A binder to this site on the amino-acid N-acetyltransferase from Pseudomonadota faced a mixed chemical problem: it had to cover exposed apolar side chains while accommodating the charged groups and backbone polar atoms among them. All structures and binding outcomes described here were computed, and no experimental measurement supported them.

The target sequence was: MNVVIEFAGEADIPAMADLLHELFTLESDFVPEREKQLAGLQLILDNPSLGRLFVLRIDGRVAGMANALITVSTAQGAPVLLLEDVIVSRAFRSGGHGRALVAHVLDWARGQGMGRVTLLADQDNAPALAFYERLGFAPSAMKVLRKAL

The starting antibody Fv was: VH: DVQLQESGPSLVKPSQTLSLTCSVTGDSIDDKSLSWIRKFPGNRLEYMGYVYLADVTYYNPSLKSRISITRDTSKNQYYLDLNSVTTEDTATYYCANISSGYWGQGTLVTVSA VL: DIVLTQSPATLSVTPGNSVSLSCRASQSIYFFLHWYQQKSHESPRLLIKAASILESGIPSRFSGSGSGTDFTLSINSVETEDFGMYFCQQQVSSTPTFGGGTKLEIK

Predicted complex (target, then binder):
């Protein structure tokens, strides 16, 4: 079994949209819309300064993804990361691939001089919170406030 | 106190497999990545690949058919195998944790009949 | 492949003077550029991450600037310990590539 984690290319976009469909059907507040997912993925792929898309490949097939969005911390004078869209397809869930995917993104972020990585997870999703806690994520003192426009 | 040290043969014959070991002291490799990089005569550097958690690997496409990077967490070691070498594979080979900036001292491997 | 071209190939300087080393990319690499130093008989040493972020333990006389295709490593008041090779490296692609190096030597 050959497992690779690397930056996504153009050819990976359809498979990533399939992964986003799988991810969003697990989340209570989302209705998947493939055309929107394709457009969002393309926007990130075309603009590496906005973020990087990672794919996990198992025997050449796209089996997982992570979306590493980049913002700037004025406090640190450096880029920082917002981690989104982490999923390993149900067909490939075994052997710690989700941990390896996130750990790879964290390692990459460290190599860019980023001082922190932030993610948002549903507070009632205990398995996801436990997964990220084992990778060293801790709760922030900050609350998330959102306004629809 | 993390130290990386390459070891292996200094001379390999063409068509054979070049095999190197990177030994790590001062930290566990369980959650660390390791890259192999080589420096050719004339100071040209080439990234070869890495291994990481769950034995995830990445290889430079130019080497993909010939390269294998593995690890043994119980020995705190990483390994490079490069198959079917030619004289063009003569280089100083480094193991490195790129994200942390730690590099080994390098080991010169000469490929000669 | 993304080609990084470093200039000059050799830079001779009297200690105490300031210098700038250039790295030019064949296409935009945004801010994903790193600088390394390698002295004779030593391993490479990371100096700067992401074009401008000084690595811990590196003297403040080193600084980096630039984005896109043109990058500069600056050394204010060169010290004798600074002589050696300097390499840039990009990480925008899955396979990092390195520049050919600039040798900093005593004038």
């Amino acid at each position: 079994m050959n497992v690779v984690i690397e930056f996504a290319g153009e050819a990976d976009i359809p498979a990533m949209a399939d992964l986003l469909h799988e991810l969003f059907t697990l989340e209570s507040d989302f209705v998947p819309e493939r055309e929107k997912q394709l457009a969002g993925l393309q926007l990130i792929l075309d603009n590496p300064s906005l973020g990087r898309l990672f794919v996990l490949r198992i025997d050449g097939r796209v089996a997982g993804m992570a979306n590493a969005l980049i913002t700037v911390s004025t406090a640190q004078g450096a880029p920082v990361l917002l981690l989104e869209d982490v999923i390993v397809s149900r067909a490939f869930r075994s052997g710690g691939h989700g941990r390896a995917l996130v750990a790879h993104v964290l390692d990459w972020a460290r190599g860019q001089g980023m001082g922190r990585v932030t993610l948002l997870a549903d507070q009632d999703n205990a398995p996801a919170l436990a997964f990220y806690e084992r990778l060293g994520f801790a709760p922030s003192a900050m609350k998330v406030l959102r306004k629809a426009l | 106190d993390v130290q990386l040290q390459e070891s292996g043969p200094s001379l390999v014959k063409p068509s054979q497999t070049l095999s190197l070991t990177c030994s790590v002291t001062g930290d566990s490799i369980d959650d660390k990545s390791l890259s192999w990089i080589r420096k050719f005569p004339g100071n040209r550097l080439e990234y070869m690949g890495y291994v990481y958690l769950a034995d995830v690997t990445y290889y430079n496409p130019s080497l993909k058919s010939r390269i294998s990077i593995t690890r043994d967490t119980s020995k705190n070691q990483y390994y490079l195998d490069l198959n079917s070498v030619t004289t063009e594979d003569t280089a100083t080979y480094y193991c490195a944790n790129i994200s942390s900036g730690y590099w080994g001292q390098g080991t010169l491997v000469t490929v000669s009949a | 492949d993304i080609v990084l071209t470093q200039s000059p190939a050799t830079l001779s300087v009297t200690p105490g003077n300031s210098v700038s080393l250039s790295c030019r990319a064949s296409q935009s690499i945004y801010f994903f550029l790193h600088w390394y130093q390698q002295k004779s008989h030593e391993s490479p040493r990371l100096l700067i991450k992401a074009a401008s972020i000084l690595e811990s333990g590196i003297p403040s006389r080193f600084s980096g600037s630039g984005s896109g295709t043109d990058f500069t490593l600056s050394i204010n008041s060169v010290e004798t310990e600074d002589f050696g090779m300097y390499f840039c490296q990009q990480q925008v692609s899955s396979t990092p590539t390195f520049g050919g190096g600039t040798k900093l030597e005593i004038k």

Binder residues are marked HC (heavy chain) or LC (light chain) and numbered sequentially along each chain; unmarked residues belong to the target. Initially, the HC lay against Val3 through Ile5 and the helix bearing His104 and Asp107, while the LC covered Pro48, Arg52, Ile70, Trp108 and Gln112. Each variant was built on and compared with the best design so far, termed the reference.

The HC Asp55 to Gln variant was predicted to be about as good a binder as the reference. Both side chains only grazed Val3, suggesting that charge mattered little here. The substitution was not retained.

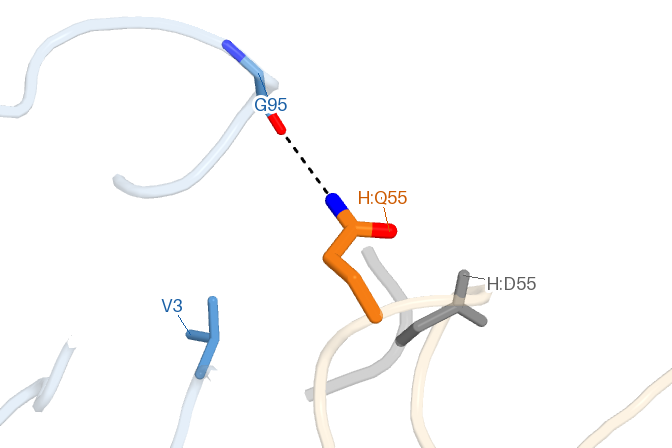
HC Asp55 to Gln near Val3 and Gly95, with the old side chain gray, the new one orange and target residues blue. Only one of the repeated predictions is pictured each time, with dashes for its possible hydrogen bonds; the text goes by what most predictions agree on, which may be fewer bonds.

Together, HC Ala54 to Asp and LC Phe31 to Ile were expected to weaken the complex greatly. The new carboxylate sat near Gly95, Gly96, His97 and Ala100 without a bonding partner, and LC Ile31 met Pro79 where the ring had met Ile70. Despite some gains elsewhere, HC Tyr50 lost its hydrogen bond to the Ile5 backbone, and packing against Val4 and Pro48 diminished. Either substitution could have been responsible, and both were discarded.

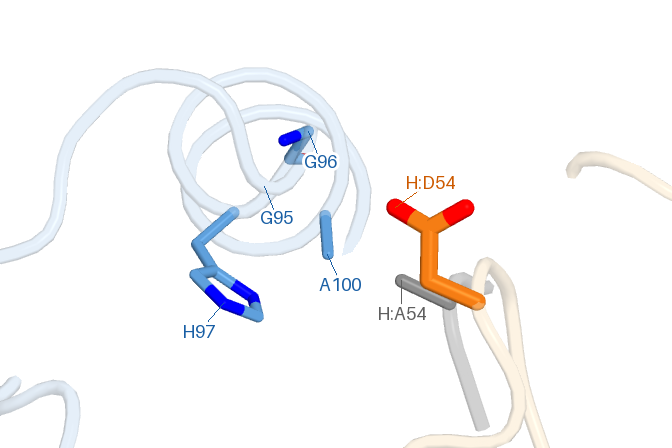
HC Ala54 to Asp beside Gly95, Gly96, His97 and Ala100.

Predicted affinity after LC Tyr30 to Leu and LC Ser94 to Val stood far below that of the reference. The tyrosine had rested on Pro48, and the serine had hydrogen-bonded to the Phe7 backbone, which a valine side chain cannot do. The rejected variant could not be placed reliably on the target, leaving the cause uncertain.

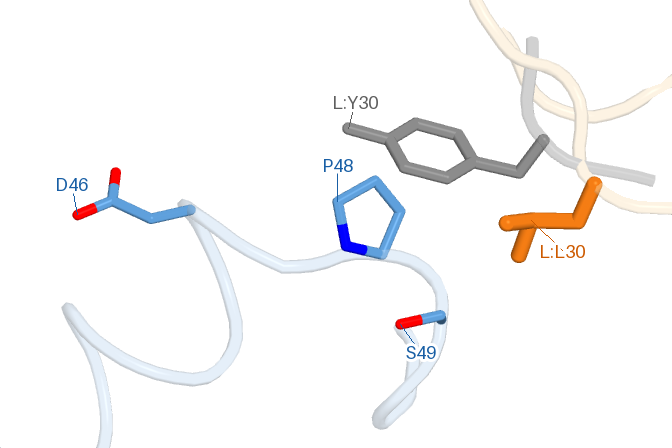
LC Tyr30 to Leu with Asp46, Pro48 and Ser49.

When LC Val92 to Phe was introduced, the modelled antibody became a tighter partner. The hydrogen bond from this residue's backbone to Arg52 persisted, and the ring added packing against Pro48 and Arg52. Aromatic faces suit both proline rings and arginine side chains, which plausibly explained the gain. This variant became the reference.

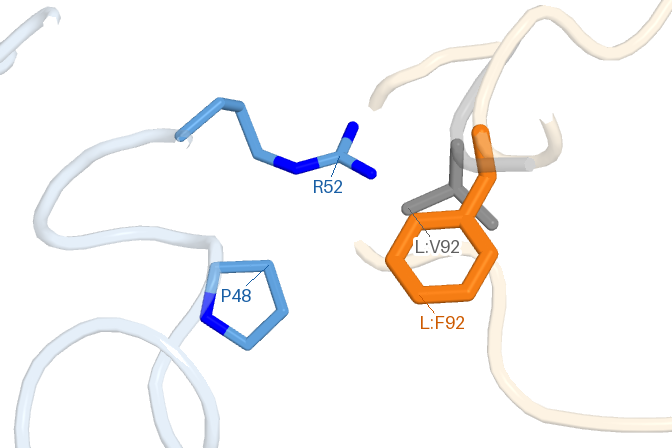
LC Val92 to Phe with Pro48 and Arg52.

Relative to the new reference, a variant combining LC Tyr30 to Gln and LC Ala50 to Leu was predicted to bind far worse. The original residues had contacted Pro48 and Gln112, respectively, but no dependable model of the altered complex emerged. Lost ring packing or crowding near Gln112 might have contributed; neither substitution was kept.

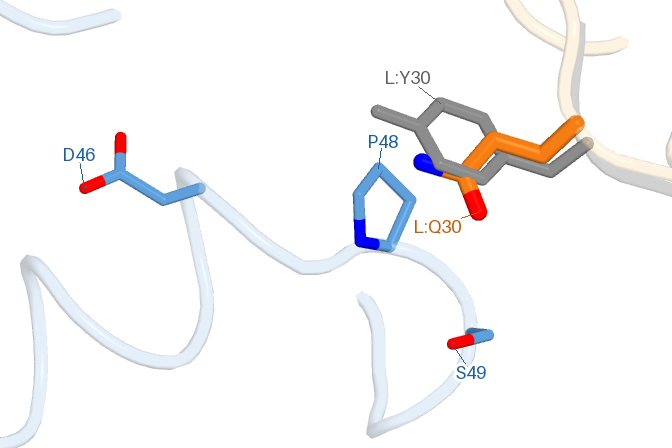
LC Tyr30 to Gln with Asp46, Pro48 and Ser49.

The LC Gln91 to Tyr variant underperformed the reference in computed binding and was dropped. Glutamine had hydrogen-bonded to Gln112, whereas tyrosine merely brushed Phe7, Arg52, Trp108 and Gln112. A directed polar interaction had apparently been exchanged for poorly fitted bulk.

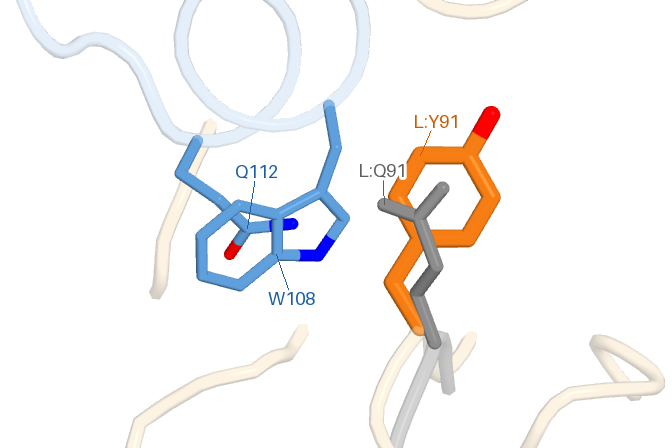
LC Gln91 to Tyr beside Trp108 and Gln112.

The variant carrying LC Tyr30 to Ser and LC Ser93 to Gln was modelled as roughly equal to the reference, which stayed in place. Packing on Pro48 dwindled to slight contact, while LC position 93 remained marginal to Phe7. The tyrosine thus seemed dispensable, casting suspicion on LC Val94 and LC Leu50 in the earlier losses, although neither was tested alone.

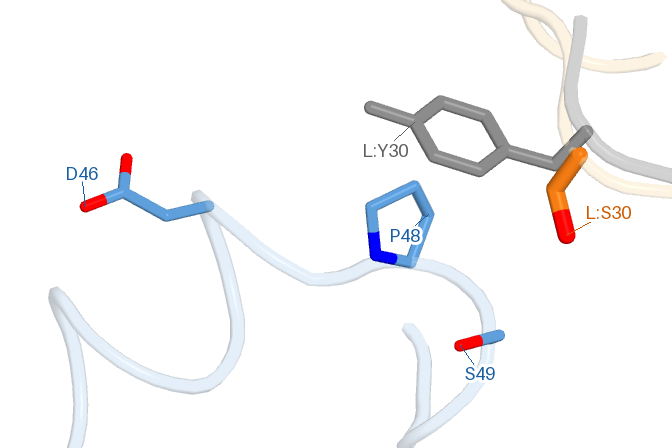
LC Tyr30 to Ser with Asp46, Pro48 and Ser49.

HC Ser99 to Ala was expected to leave the strength of the complex essentially unchanged. Alanine still lay against Asp107 but lacked the serine's hydrogen bonds to it, and LC Phe32 lost its packing against Ile70. HC Tyr52 gained a hydrogen bond to Asp107, perhaps in compensation. The serine was retained.

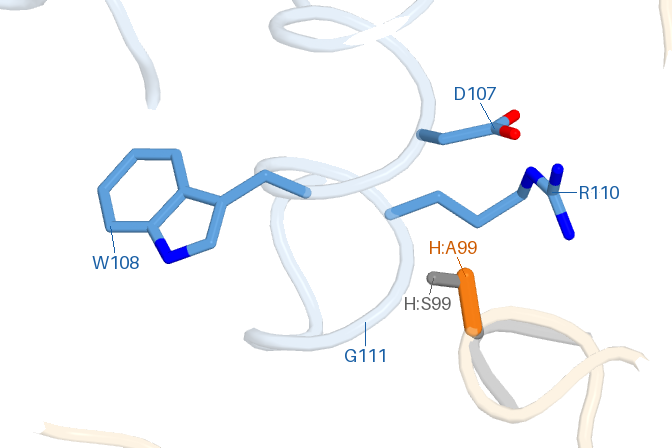
HC Ser99 to Ala with Asp107, Trp108, Arg110 and Gly111.

Computed affinity after HC Lys32 to Met and LC Ala50 to Tyr fell below that of the reference. Methionine gave up the lysine's glancing contacts with Asp107 and Arg110. Tyrosine kept the packing on Gln112 and also reached Pro79, while HC Asp31 gained a salt bridge to Arg99. These contacts did not explain the decline, and the pair was set aside.

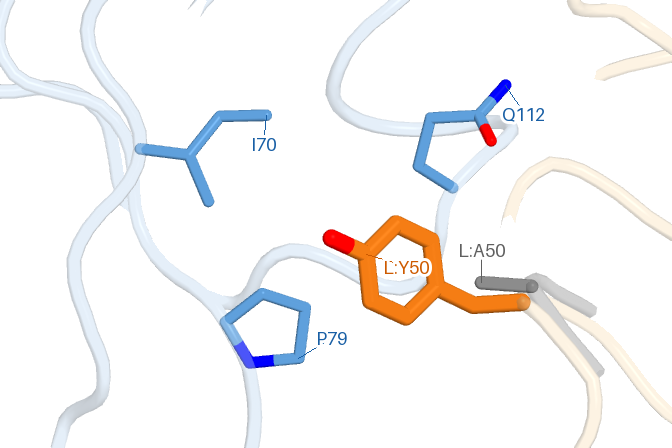
LC Ala50 to Tyr with Ile70, Pro79 and Gln112.

With HC Ser100 to Tyr engineered in, the antibody was predicted to be neither a tighter nor a looser partner. The ring packed against Arg110, which serine had scarcely reached, and the HC Ser99 backbone also bonded to that arginine. However, Arg110 now lay near LC Lys49, and repulsion may have offset these gains. The reference was unchanged.

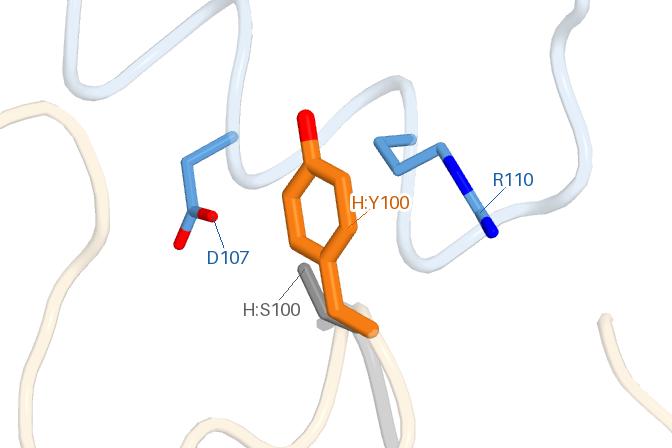
HC Ser100 to Tyr near Asp107 and Arg110.

Relative to the reference, LC His34 to Gln was computed to bind about the same. Light contact with Gly111 and Gln112 gave way to a hydrogen bond to the Gly111 backbone, which possibly only repaid the cost of desolvating the amide. It was not carried forward.

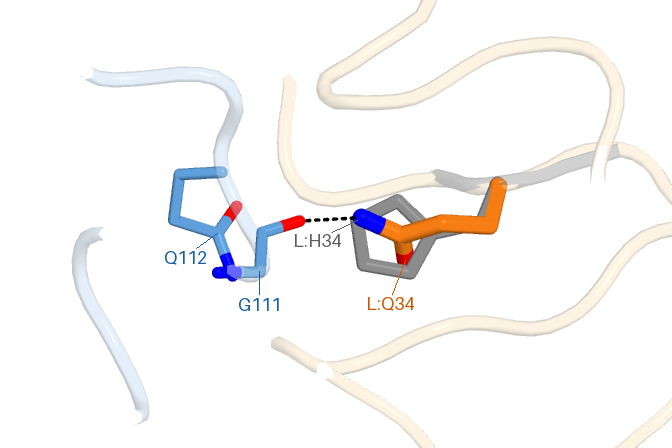
LC His34 to Gln beside Gly111 and Gln112.

The variant with HC Asn97 to Arg and LC Phe32 to Gln severely underperformed the reference in predicted binding and yielded no trustworthy pose. The phenylalanine had spanned Pro48, Arg52, Ile70, Trp108 and Gln112, whereas the asparagine had only skirted Asp107. Loss of that aromatic hub was a likely cause, but the bulky arginine could not be excluded. Both were rejected.

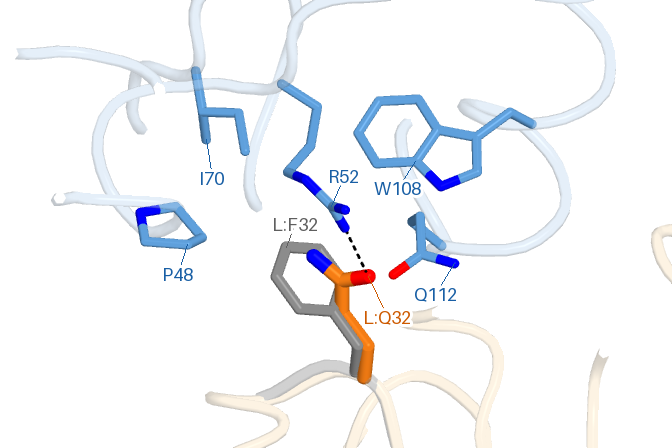
LC Phe32 to Gln among Pro48, Arg52, Ile70, Trp108 and Gln112.

The LC Gln91 to Phe variant was predicted to be a worse binder than the reference and was discarded. Its ring packed against Trp108, but the hydrogen bond to Gln112 disappeared, as did the packing of LC Phe32 on Ile70 and LC Ala50 on Gln112. Like the tyrosine result, this suggested that the position suited a slender polar side chain.

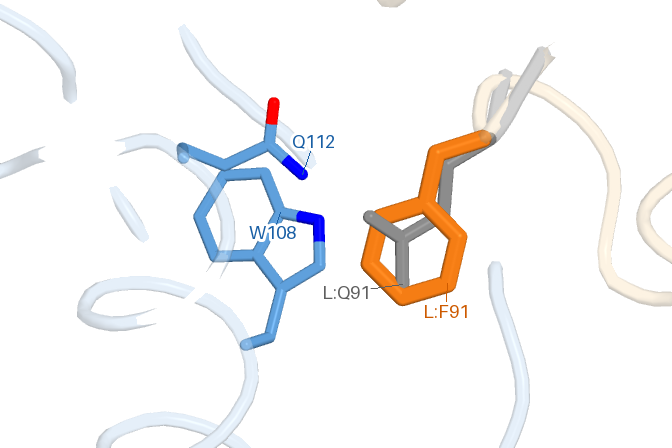
LC Gln91 to Phe beside Trp108 and Gln112.

HC Tyr52 to Met with LC Lys49 to Asn was expected to strengthen the complex. Methionine preserved packing on Ala103 and His104 without the tyrosine's hydrogen bonds to their backbone. Asparagine lost the lysine's bond to the Arg110 backbone and shifted its packing from Gly111 and Gln112 to Gln112 and Gly113. Asp107 gained hydrogen bonds from HC Asn97 and the HC Ser33 backbone while losing one from HC Ser99, and LC His34 settled against Gln112. Removing positive charge near Arg110 or easing the fit along the helix may have helped, but the contributions were not separated. The pair entered the reference.

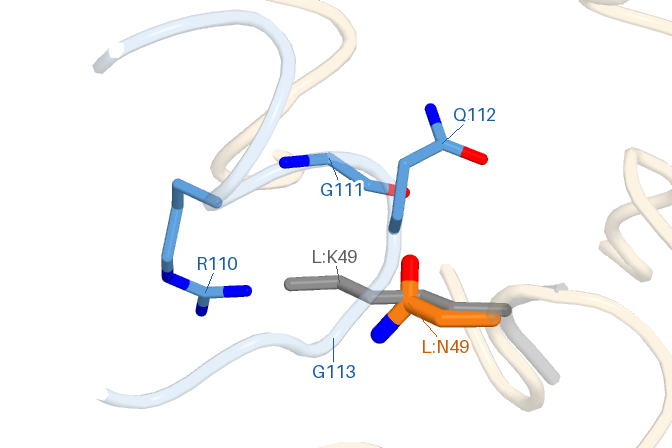
LC Lys49 to Asn with Arg110, Gly111, Gln112 and Gly113.

Modelled affinity after LC Tyr30 to Glu and LC Phe31 to Leu stood below that of this reference. Glutamate maintained contact with Pro48, but leucine lost the phenylalanine's packing against Ser49 and Ile70. New contact between HC Ala54 and Gly96 apparently did not compensate, although the added negative charge might also have been costly. Neither substitution was adopted.

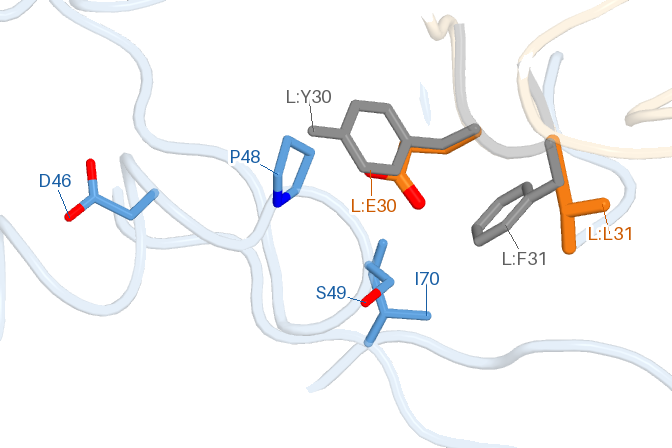
LC Tyr30 to Glu and LC Phe31 to Leu with Asp46, Pro48, Ser49 and Ile70.

The best design therefore carried LC Val92 to Phe, HC Tyr52 to Met and LC Lys49 to Asn. It was predicted to bind far better than the starting antibody, through a confidently modelled interface that included a salt bridge between LC Glu55 and Arg110.

Its sequence was: VH: DVQLQESGPSLVKPSQTLSLTCSVTGDSIDDKSLSWIRKFPGNRLEYMGYVMLADVTYYNPSLKSRISITRDTSKNQYYLDLNSVTTEDTATYYCANISSGYWGQGTLVTVSA VL: DIVLTQSPATLSVTPGNSVSLSCRASQSIYFFLHWYQQKSHESPRLLINAASILESGIPSRFSGSGSGTDFTLSINSVETEDFGMYFCQQQFSSTPTFGGGTKLEIK

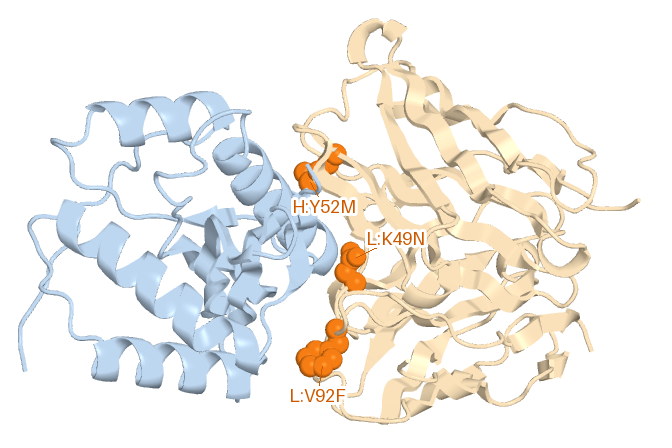
The final complex, with the target pale blue, the binder pale orange and side chains that differ from the start as orange spheres.

Overall, the predictions favored aromatic coverage of the surface around Pro48, Arg52 and Ile70, most clearly by LC Phe92 and, on the evidence of paired substitutions, by LC Phe31 and LC Phe32. Around Gln112 they favored a hydrogen-bonding LC Gln91 and probably a small LC Ala50, while neutral LC Asn49 and flexible, apolar HC Met52 were favored jointly. Small polar residues at HC positions 33, 97 and 99 engaged Asp107, and HC Tyr50, HC Val56 and HC Thr57 held the strand from Val3 through Ile5, although these three were never varied. The results argued against rings at LC position 91 and, less directly, against bulk at LC position 50 or loss of either phenylalanine at LC positions 31 and 32. Extra contacts alone did not reliably improve predicted binding.